Residue replacements in a minibinder against a VapC family toxin

The target is a VapC family toxin of a type II toxin-antitoxin system from Sphingomonadales.

Target sequence: MSRVFDASAVLALLNNEKGAGKAASLIAGSSLSAVKAIEVQQKLIDVGMEAVAAETMLASLGLHITPFDAQQASIAASLRPIARQHRLSLADCACIALSRALQLPALSGDQAWKQISKEAGFTFDNVRR

Starting minibinder sequence: MSKRSRSRRRKLRRMKKRARELFEAFARAYKASRDDNGSPESFAARIAILREFLRVMKQFPRR

Predicted structure:
Amino acid sequence: MSRVFDASAVLALLNNEKGAGKAASLIAGSSLSAVKAIEVQQKLIDVGMEAVAAETMLASLGLHITPFDAQQASIAASLRPIARQHRLSLADCACIALSRALQLPALSGDQAWKQISKEAGFTFDNVRR
Amino acid sequence: MSKRSRSRRRKLRRMKKRARELFEAFARAYKASRDDNGSPESFAARIAILREFLRVMKQFPRR
């Protein structure tokens, strides 16, 4: 039942986008990379939210925000050829690294992740389905 | 100052007040949810407030 959330899955919940119900059912006790927490909070700040409010909103969702460590950095770095080819951000690589480290599916609305999941060594779970 | 300009200022003040009230309601709901262990009903109530807050914030003019 636990997932590693991508920012798009968190935002689908918050913005009531397609997949919001699935995200809501999975979010309690799931994990979010601390690097992806940057992305979520920055998108909230971009719509005018104060930084403290964005932090508080994210903290209220019941996600375990997982620190980014050296093991995860090694996994994320190993993704470089895939990241180059498929234009994955550093934050995307951090999310995938956490998914691999925890052996949990990555929940995302980014369909490009379906195509790379086998090569990148993680299970993709589509938040919109 | 024109009637249009005063009307826009009053609308902006009402929207800012609304956004503040929604964030305060969210903060109270979040604090209360820690006391009841985050029931499904408490979570749904907080999400509804957050969604309305975000809707109001998106109506503000860009900086």
């Amino acid at each position: 039942m636990s997932r590693v959330f991508d920012a798009s899955a968190v935002l689908a919940l918050l913005n009531n986008e397609k997949g919001a119900g699935k995200a809501a059912s999975l979010i309690a006790g799931s994990s979010l990379s601390a690097v992806k927490a940057i992305e979520v909070q920055q998108k909230l700040i971009d719509v005018g939210m104060e930084a403290v409010a964005a932090e508080t909103m994210l903290a209220s969702l019941g996600l375990h925000i997982t620190p980014f460590d050296a093991q995860q950095a090694s996994i994320a770095a190993s993704l470089r050829p895939i990241a180059r080819q498929h234009r994955l951000s550093l934050a995307d690589c951090a999310c995938i690294a956490l998914s691999r480290a925890l052996q949990l599916p990555a929940l995302s609305g980014d369909q490009a992740w379906k195509q790379i999941s086998k090569e990148a060594g993680f299970t993709f779970d589509n938040v919109r389905r | 100052m024109s009637k249009r300009s005063r009307s826009r200022r009053r609308k902006l003040r009402r929207m800012k007040k609304r956004a503040r009230e929604l964030f305060e309601a969210f903060a109270r709901a979040y604090k209360a949810s820690r006391d009841d262990n985050g029931s499904p009903e408490s979570f749904a109530a907080r999400i509804a407030i957050l969604r309305e807050f975000l809707r109001v914030m998106k109506q503000f003019p860009r900086r």

Every structure and binding outcome described here comes from prediction, and none has been measured.

1. Q: Tyr30, in the binder's first helix, rests against target Thr56 and Ser60. What does the replacement Y30W do?
A: Predicted affinity is about the same, and the starting design remains the parent sequence, the one on which the next step builds. Trp30 keeps both contacts and adds target Ala59, while binder Phe23 gains target Thr56. The larger ring seems to fit, but the added contacts bring no clear benefit.

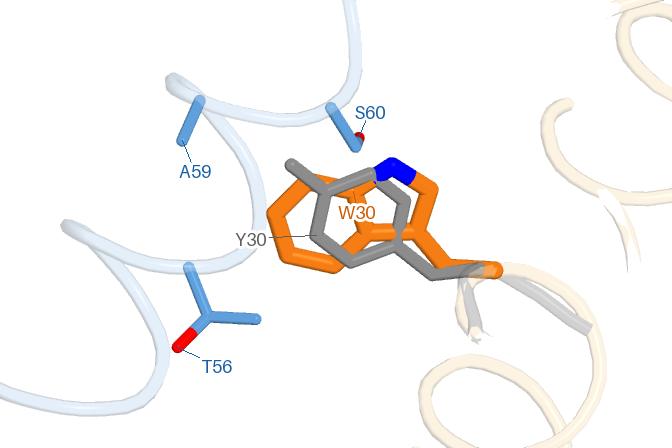
Y30W is shown with the old side chain in gray, the new one in orange, and target Thr56, Ala59 and Ser60 in blue. Only one of the repeated predictions is pictured each time, with dashes for its possible hydrogen bonds; the text goes by what most predictions agree on, which may be fewer bonds.

2. Q: Binder Phe23, also in the first helix, touches target Ala53. How does F23Y fare?
A: It comes out ahead in the prediction and becomes the parent sequence. Tyr23 still meets target Ala53 and also reaches target Met57. Tyrosine keeps the aromatic ring and adds a hydroxyl, which may suit a partly exposed position.

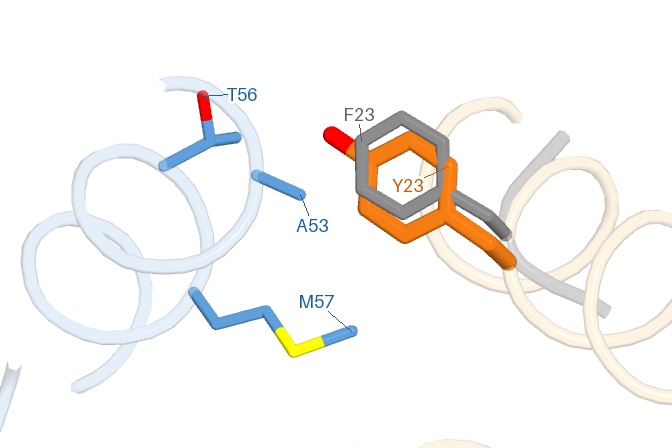
F23Y is shown with target Ala53, Thr56 and Met57.

3. Q: In the binder's second helix, Arg51 hydrogen-bonds to the backbone of target Leu13 and lies against target Asn16. What follows from R51S?
A: Predicted affinity decreases, so the replacement is dropped. Ser51 bonds to the backbone of target Leu14 instead, and both original contacts disappear. Serine is probably too short to span the distance that arginine covers.

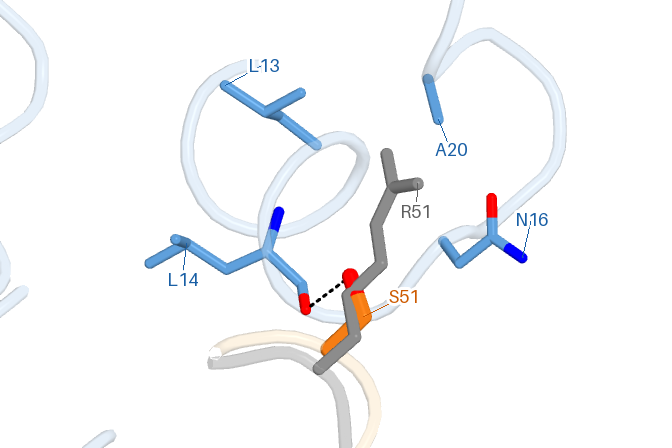
R51S appears beside target Leu13, Leu14, Asn16 and Ala20.

4. Q: Along the same helix, binder Ile47 contacts target Leu13, and binder Phe53 contacts target Met49 and Met57. What is the effect of I47E/F53W?
A: The pair comes out far behind in the prediction and is discarded. The binder can no longer be placed reliably on the target, so its new contacts are unknown. A charge beside leucine could be costly, as could a bulkier ring against the methionines, but this step cannot separate the two.

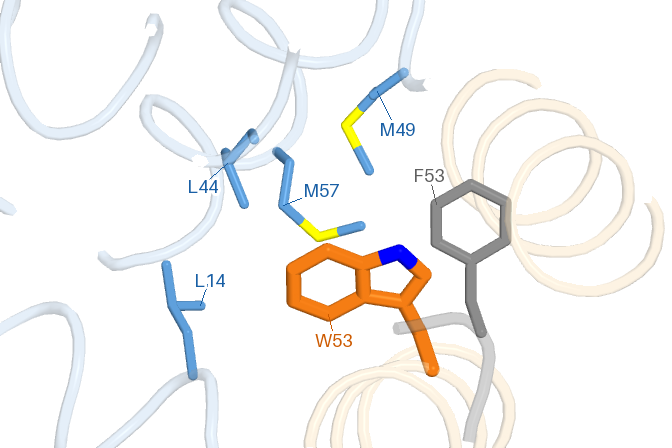
F53W, one replacement of the pair, is shown with target Leu14, Leu44, Met49 and Met57.

5. Q: Phe43, early in the binder's second helix, sits against target Ile27 and Leu61. How does F43M compare with the parent sequence?
A: Predicted affinity decreases sharply, and Phe43 stays. No dependable bound arrangement emerges. Methionine is also hydrophobic, so the loss suggests that these aliphatic target residues need the broad, rigid surface of a ring.

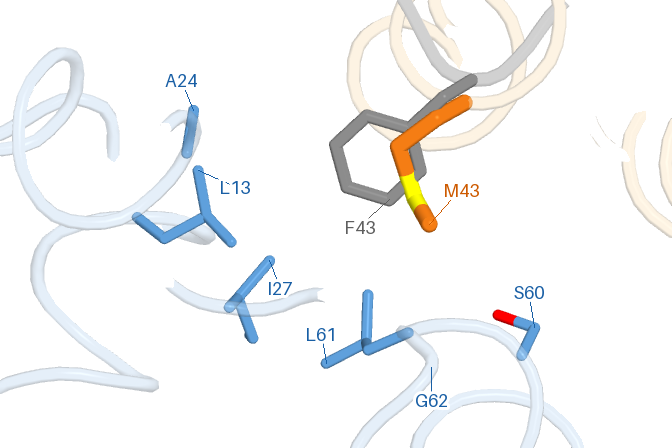
F43M is drawn among target Leu13, Ala24, Ile27, Ser60 and Leu61.

6. Q: In the parent sequence, Leu54 of the second helix touches target Leu14 and Leu44. What happens with L54F?
A: This design falls far behind in the prediction and is set aside. Its position on the target is uncertain. A plausible reading is that the space by the target leucines accepts a branched side chain but cannot hold a larger, flat ring.

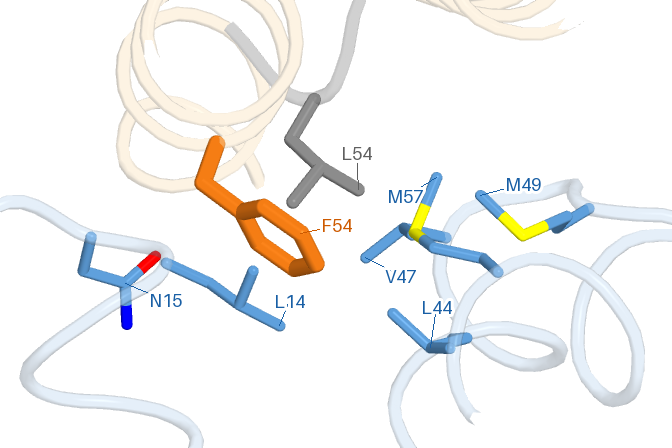
L54F is shown with target Leu14, Asn15, Leu44, Val47, Met49 and Met57.

7. Q: Binder Arg51 bonds to the target's Leu13 backbone and touches its Asn16, while binder Pro61, in a loop, has no lasting contact. What does R51Q/P61L do?
A: Predicted affinity is essentially unchanged, and the parent sequence stands. Gln51 preserves arginine's contacts and adds target Leu14, and binder Leu61 meets target Val47. Binder Arg46, however, loses its hydrogen bond to the backbone of target Ser60. The gains and the loss may offset each other.

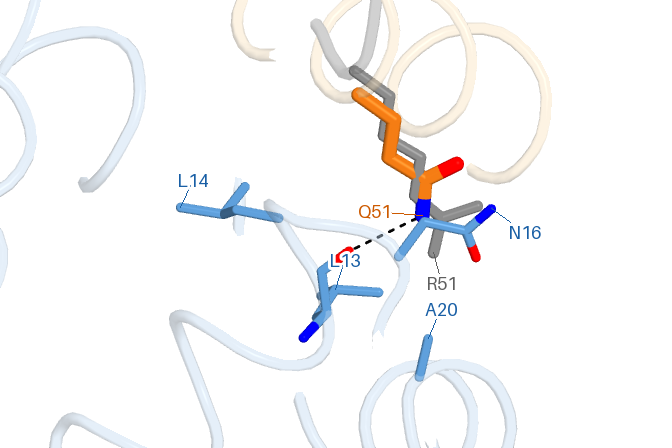
R51Q is shown near target Leu13, Leu14, Asn16 and Ala20.

8. Q: Lys58, late in the binder's second helix, forms a hydrogen bond with target Asn15. Where does K58F leave the design?
A: It ends up far behind in the prediction, and lysine is retained. The model offers no trustworthy placement for the binder. A phenylalanine side chain cannot supply the hydrogen bond, so the likely problem is the loss of a polar partner for the asparagine.

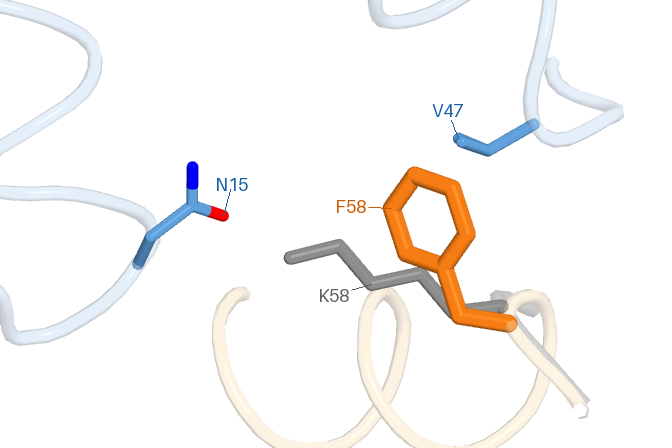
K58F appears with target Asn15 and Val47.

9. Q: Arg20, in the binder's first helix, has no stable target contact, while binder Arg51 engages the target's Leu13 backbone and Asn16. What comes of R20A/R51Q?
A: Predicted affinity increases, and both replacements enter the parent sequence. Gln51 keeps arginine's contacts and adds target Leu14, while Ala20 makes no lasting contact. Target Met57 gains binder Leu54 as a partner and loses binder Tyr23. Alanine may stabilize the helix, and glutamine seems long enough to maintain the backbone bond. Neither is tried alone, and the pair containing R51Q in step 7 brings no gain, so the credit cannot be assigned.

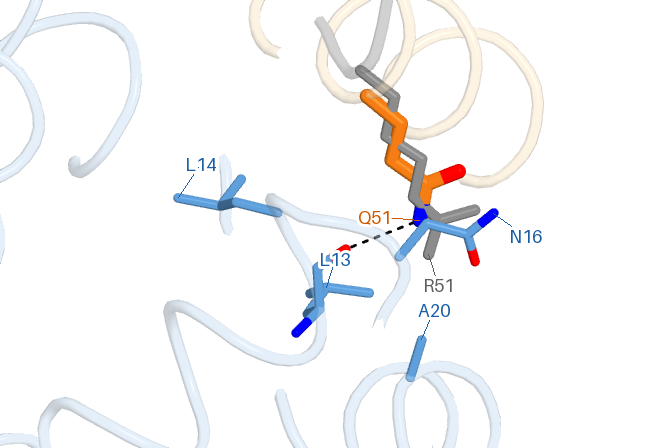
The R51Q replacement of this pair is drawn with target Leu13, Leu14, Asn16 and Ala20.

10. Q: Binder Phe53 lies against target Met49 and Met57. How does the design respond to F53I?
A: It comes out behind in the prediction, so Phe53 is kept. Ile53 reaches only target Met57. In addition, binder Leu54 loses target Met57, and the binder's own Met57 loses target Val47. The smaller, branched side chain apparently cannot bridge the target methionines, and nearby packing seems to loosen with it.

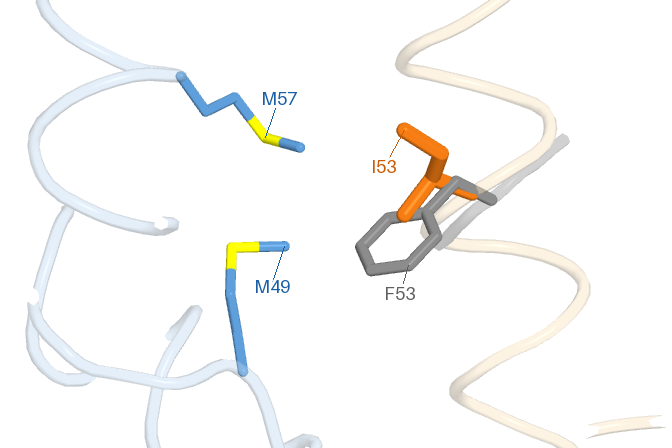
F53I is shown beside target Met49 and Met57.

11. Q: Phe26, in the binder's first helix, currently contacts target Met57 and Ser60. What is the result of F26N?
A: Predicted affinity decreases, and the parent sequence is retained. Asn26 has no consistent contact with the target, and binder Tyr30 loses target Thr56. A short polar amide is probably a poor substitute for a ring that covers a hydrophobic methionine.

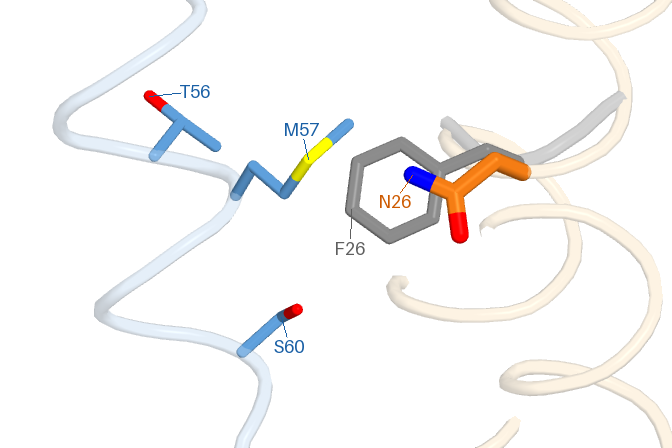
F26N is drawn with target Thr56, Met57 and Ser60.

12. Q: Leu50, midway along the binder's second helix, also rests on target Met57. What does L50A do?
A: The variant comes out ahead in the prediction and is carried forward as the parent sequence. Ala50 still touches target Met57, so the contacts do not explain the gain. One possibility is that a small, helix-favoring residue relieves crowding among its larger neighbors.

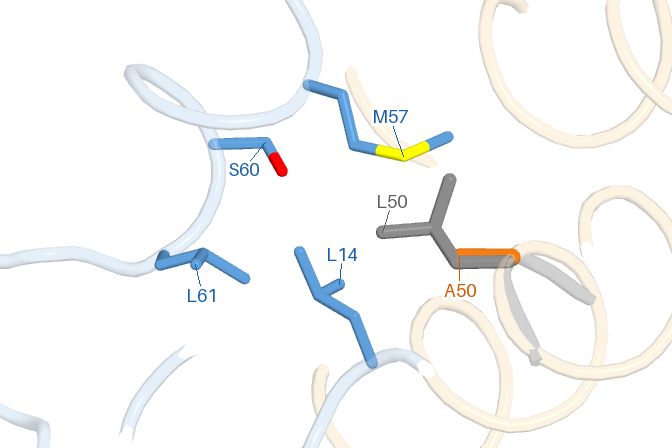
L50A appears among target Leu14, Met57, Ser60 and Leu61.

13. Q: Binder Lys58 now touches target Val47 as well as hydrogen-bonding to target Asn15. How does K58H fare?
A: The two designs come out about level in the prediction, and lysine stays. His58 reproduces both the bond and the valine contact. Its ring nitrogens can form hydrogen bonds, which suggests that this ability matters more here than lysine's particular shape.

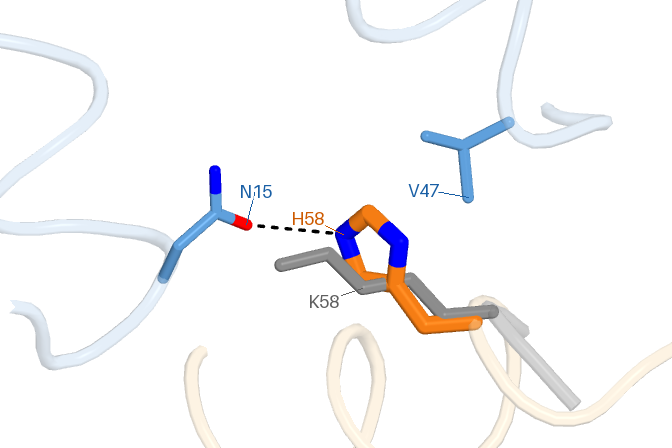
K58H is shown with target Asn15 and Val47.

14. Q: The binder's Met57, in the second helix, lies against target Val47 and Gly48, where a target helix gives way to a loop. What follows from M57Y?
A: Predicted affinity decreases greatly, and the replacement is rejected. Tyr57 keeps target Gly48 but trades target Val47 for Met49, while binder Phe26 gains target Thr56. Flexible methionine may follow this surface in a way that a rigid ring cannot, though the contact changes alone hardly account for so large a drop.

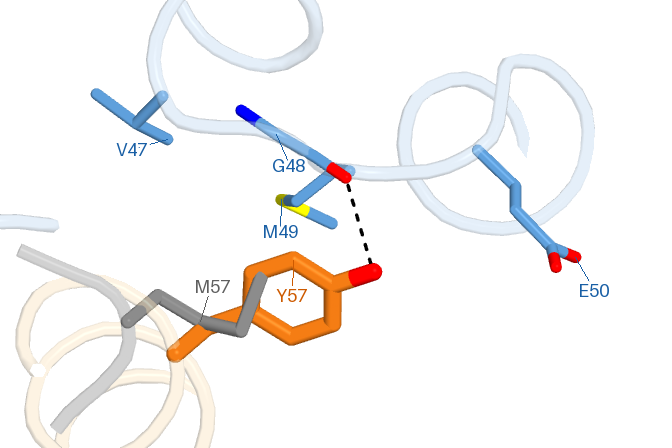
The binder's M57Y is drawn beside target Val47, Gly48, Met49 and Glu50.

15. Q: Ala27, in the binder's first helix, makes no regular contact with the target. What is the effect of A27L?
A: Predicted affinity holds about steady, leaving the parent sequence as it is. Leu27 only grazes target Thr56, probably burying too little surface to matter.

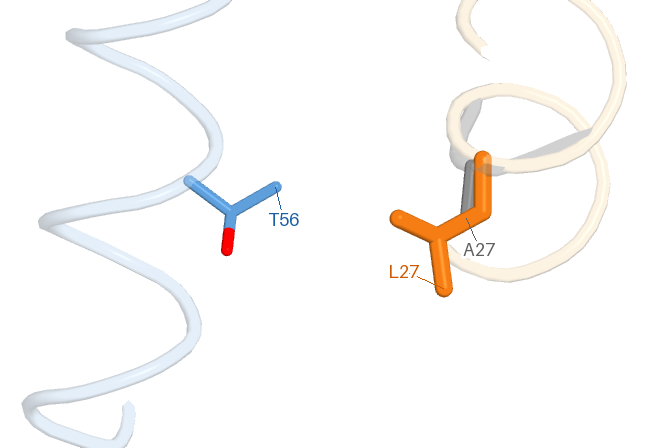
A27L is shown near target Thr56.

16. Q: Binder Lys58 bonds to target Asn15 and touches target Val47. How does K58F fare now that the parent sequence also carries R20A/L50A/R51Q?
A: It comes out behind in the prediction, though less severely than in step 8, and is not kept. Phe58 holds neither contact and finds no stable new one. Together with the tolerance for histidine, this points to a need for a hydrogen-bonding side chain.

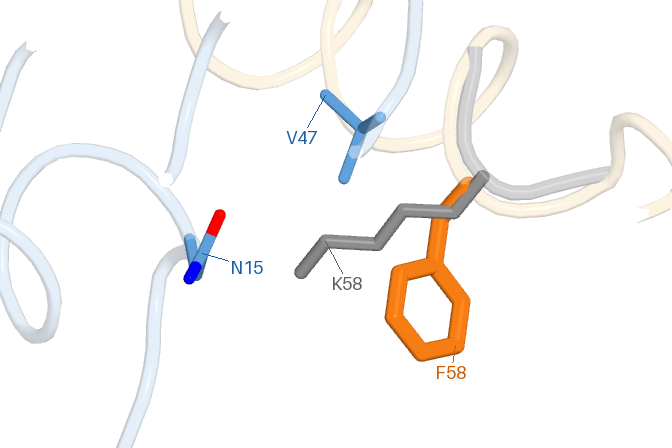
K58F is drawn next to target Asn15 and Val47.

17. Q: Arg28, in the binder's first helix, has no persistent partner on the target. What happens with R28A?
A: There is no appreciable change in predicted affinity, and Arg28 remains. Ala28 likewise stays off the target, so the side chain's length and charge seem to matter little here.

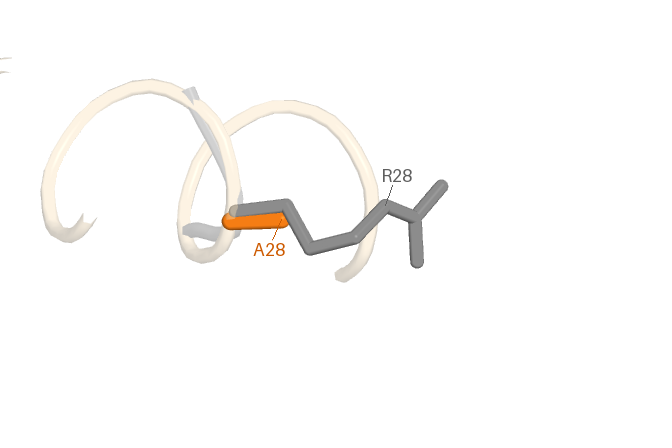
R28A is shown with no target residue close enough to draw.

18. Q: Ser42, early in the binder's second helix, makes no sustained target contact. How does S42L compare with the parent sequence?
A: It comes out roughly even in the prediction and is not adopted. Leu42 does not engage the target either. Although it adjoins binder Phe43, it presumably points away from the interface, leaving its hydrophobic surface nothing to cover.

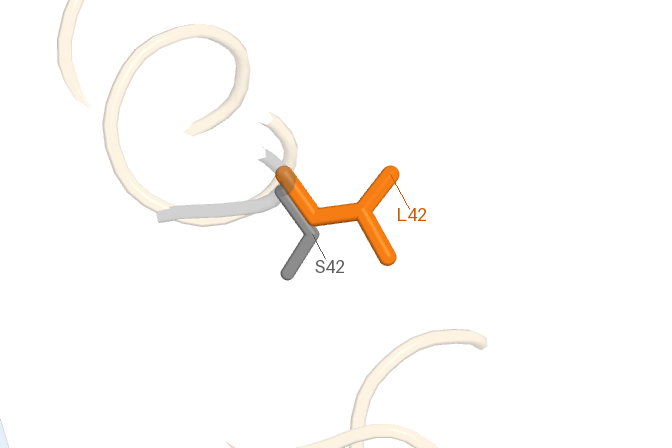
S42L appears without target residues, as none lies near enough.

The best design overall is the parent sequence from step 12, carrying R20A/F23Y/L50A/R51Q. It comes out far ahead of the starting design in the prediction, and its interface is modelled with confidence.

Final sequence: MSKRSRSRRRKLRRMKKRAAELYEAFARAYKASRDDNGSPESFAARIAIAQEFLRVMKQFPRR

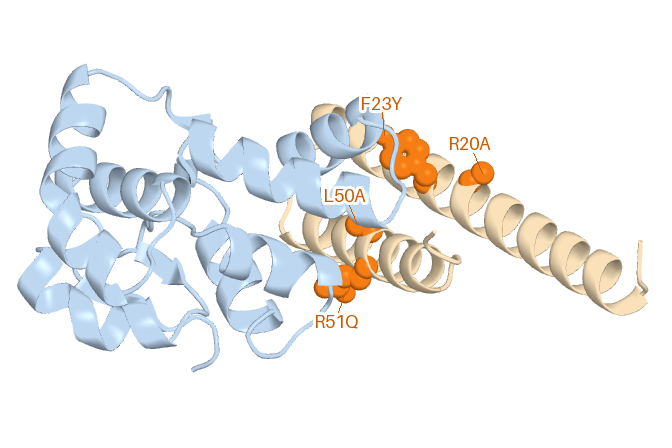
The whole final complex is shown with the target in pale blue, the binder in pale orange, and the side chains that differ from the start as orange spheres.

Against this target, the predictions favor a closely fitted hydrophobic face on the binder's second helix. Phe43 covers target Ile27 and Leu61, Phe53 bridges target Met49 and Met57, Leu54 meets target Leu14, Leu44 and Met57, and the binder's Met57 lies on target Val47 and Gly48. Small alanine is preferred to leucine at binder position 50. On the first helix, the favored residues are aromatic: Tyr23 by target Ala53, Phe26 by target Met57 and Ser60, and tyrosine or tryptophan at position 30.

The predictions also favor polar side chains that can reach the target from Leu13 to Asn16: glutamine or arginine at binder position 51, and lysine or histidine at 58. Binder Arg46 and Ile47 keep their contacts with the target's Ser60 backbone and Leu13 respectively, although neither is replaced on its own. The single replacements at binder positions 27, 28 and 42, which lack stable contacts, make little difference.

What the predictions disfavor in the binder is removing the ring at 26, 43 or 53, introducing one at 54 or 57, shortening 51 to serine, giving up the hydrogen bond at 58, or combining glutamate at 47 with tryptophan at 53.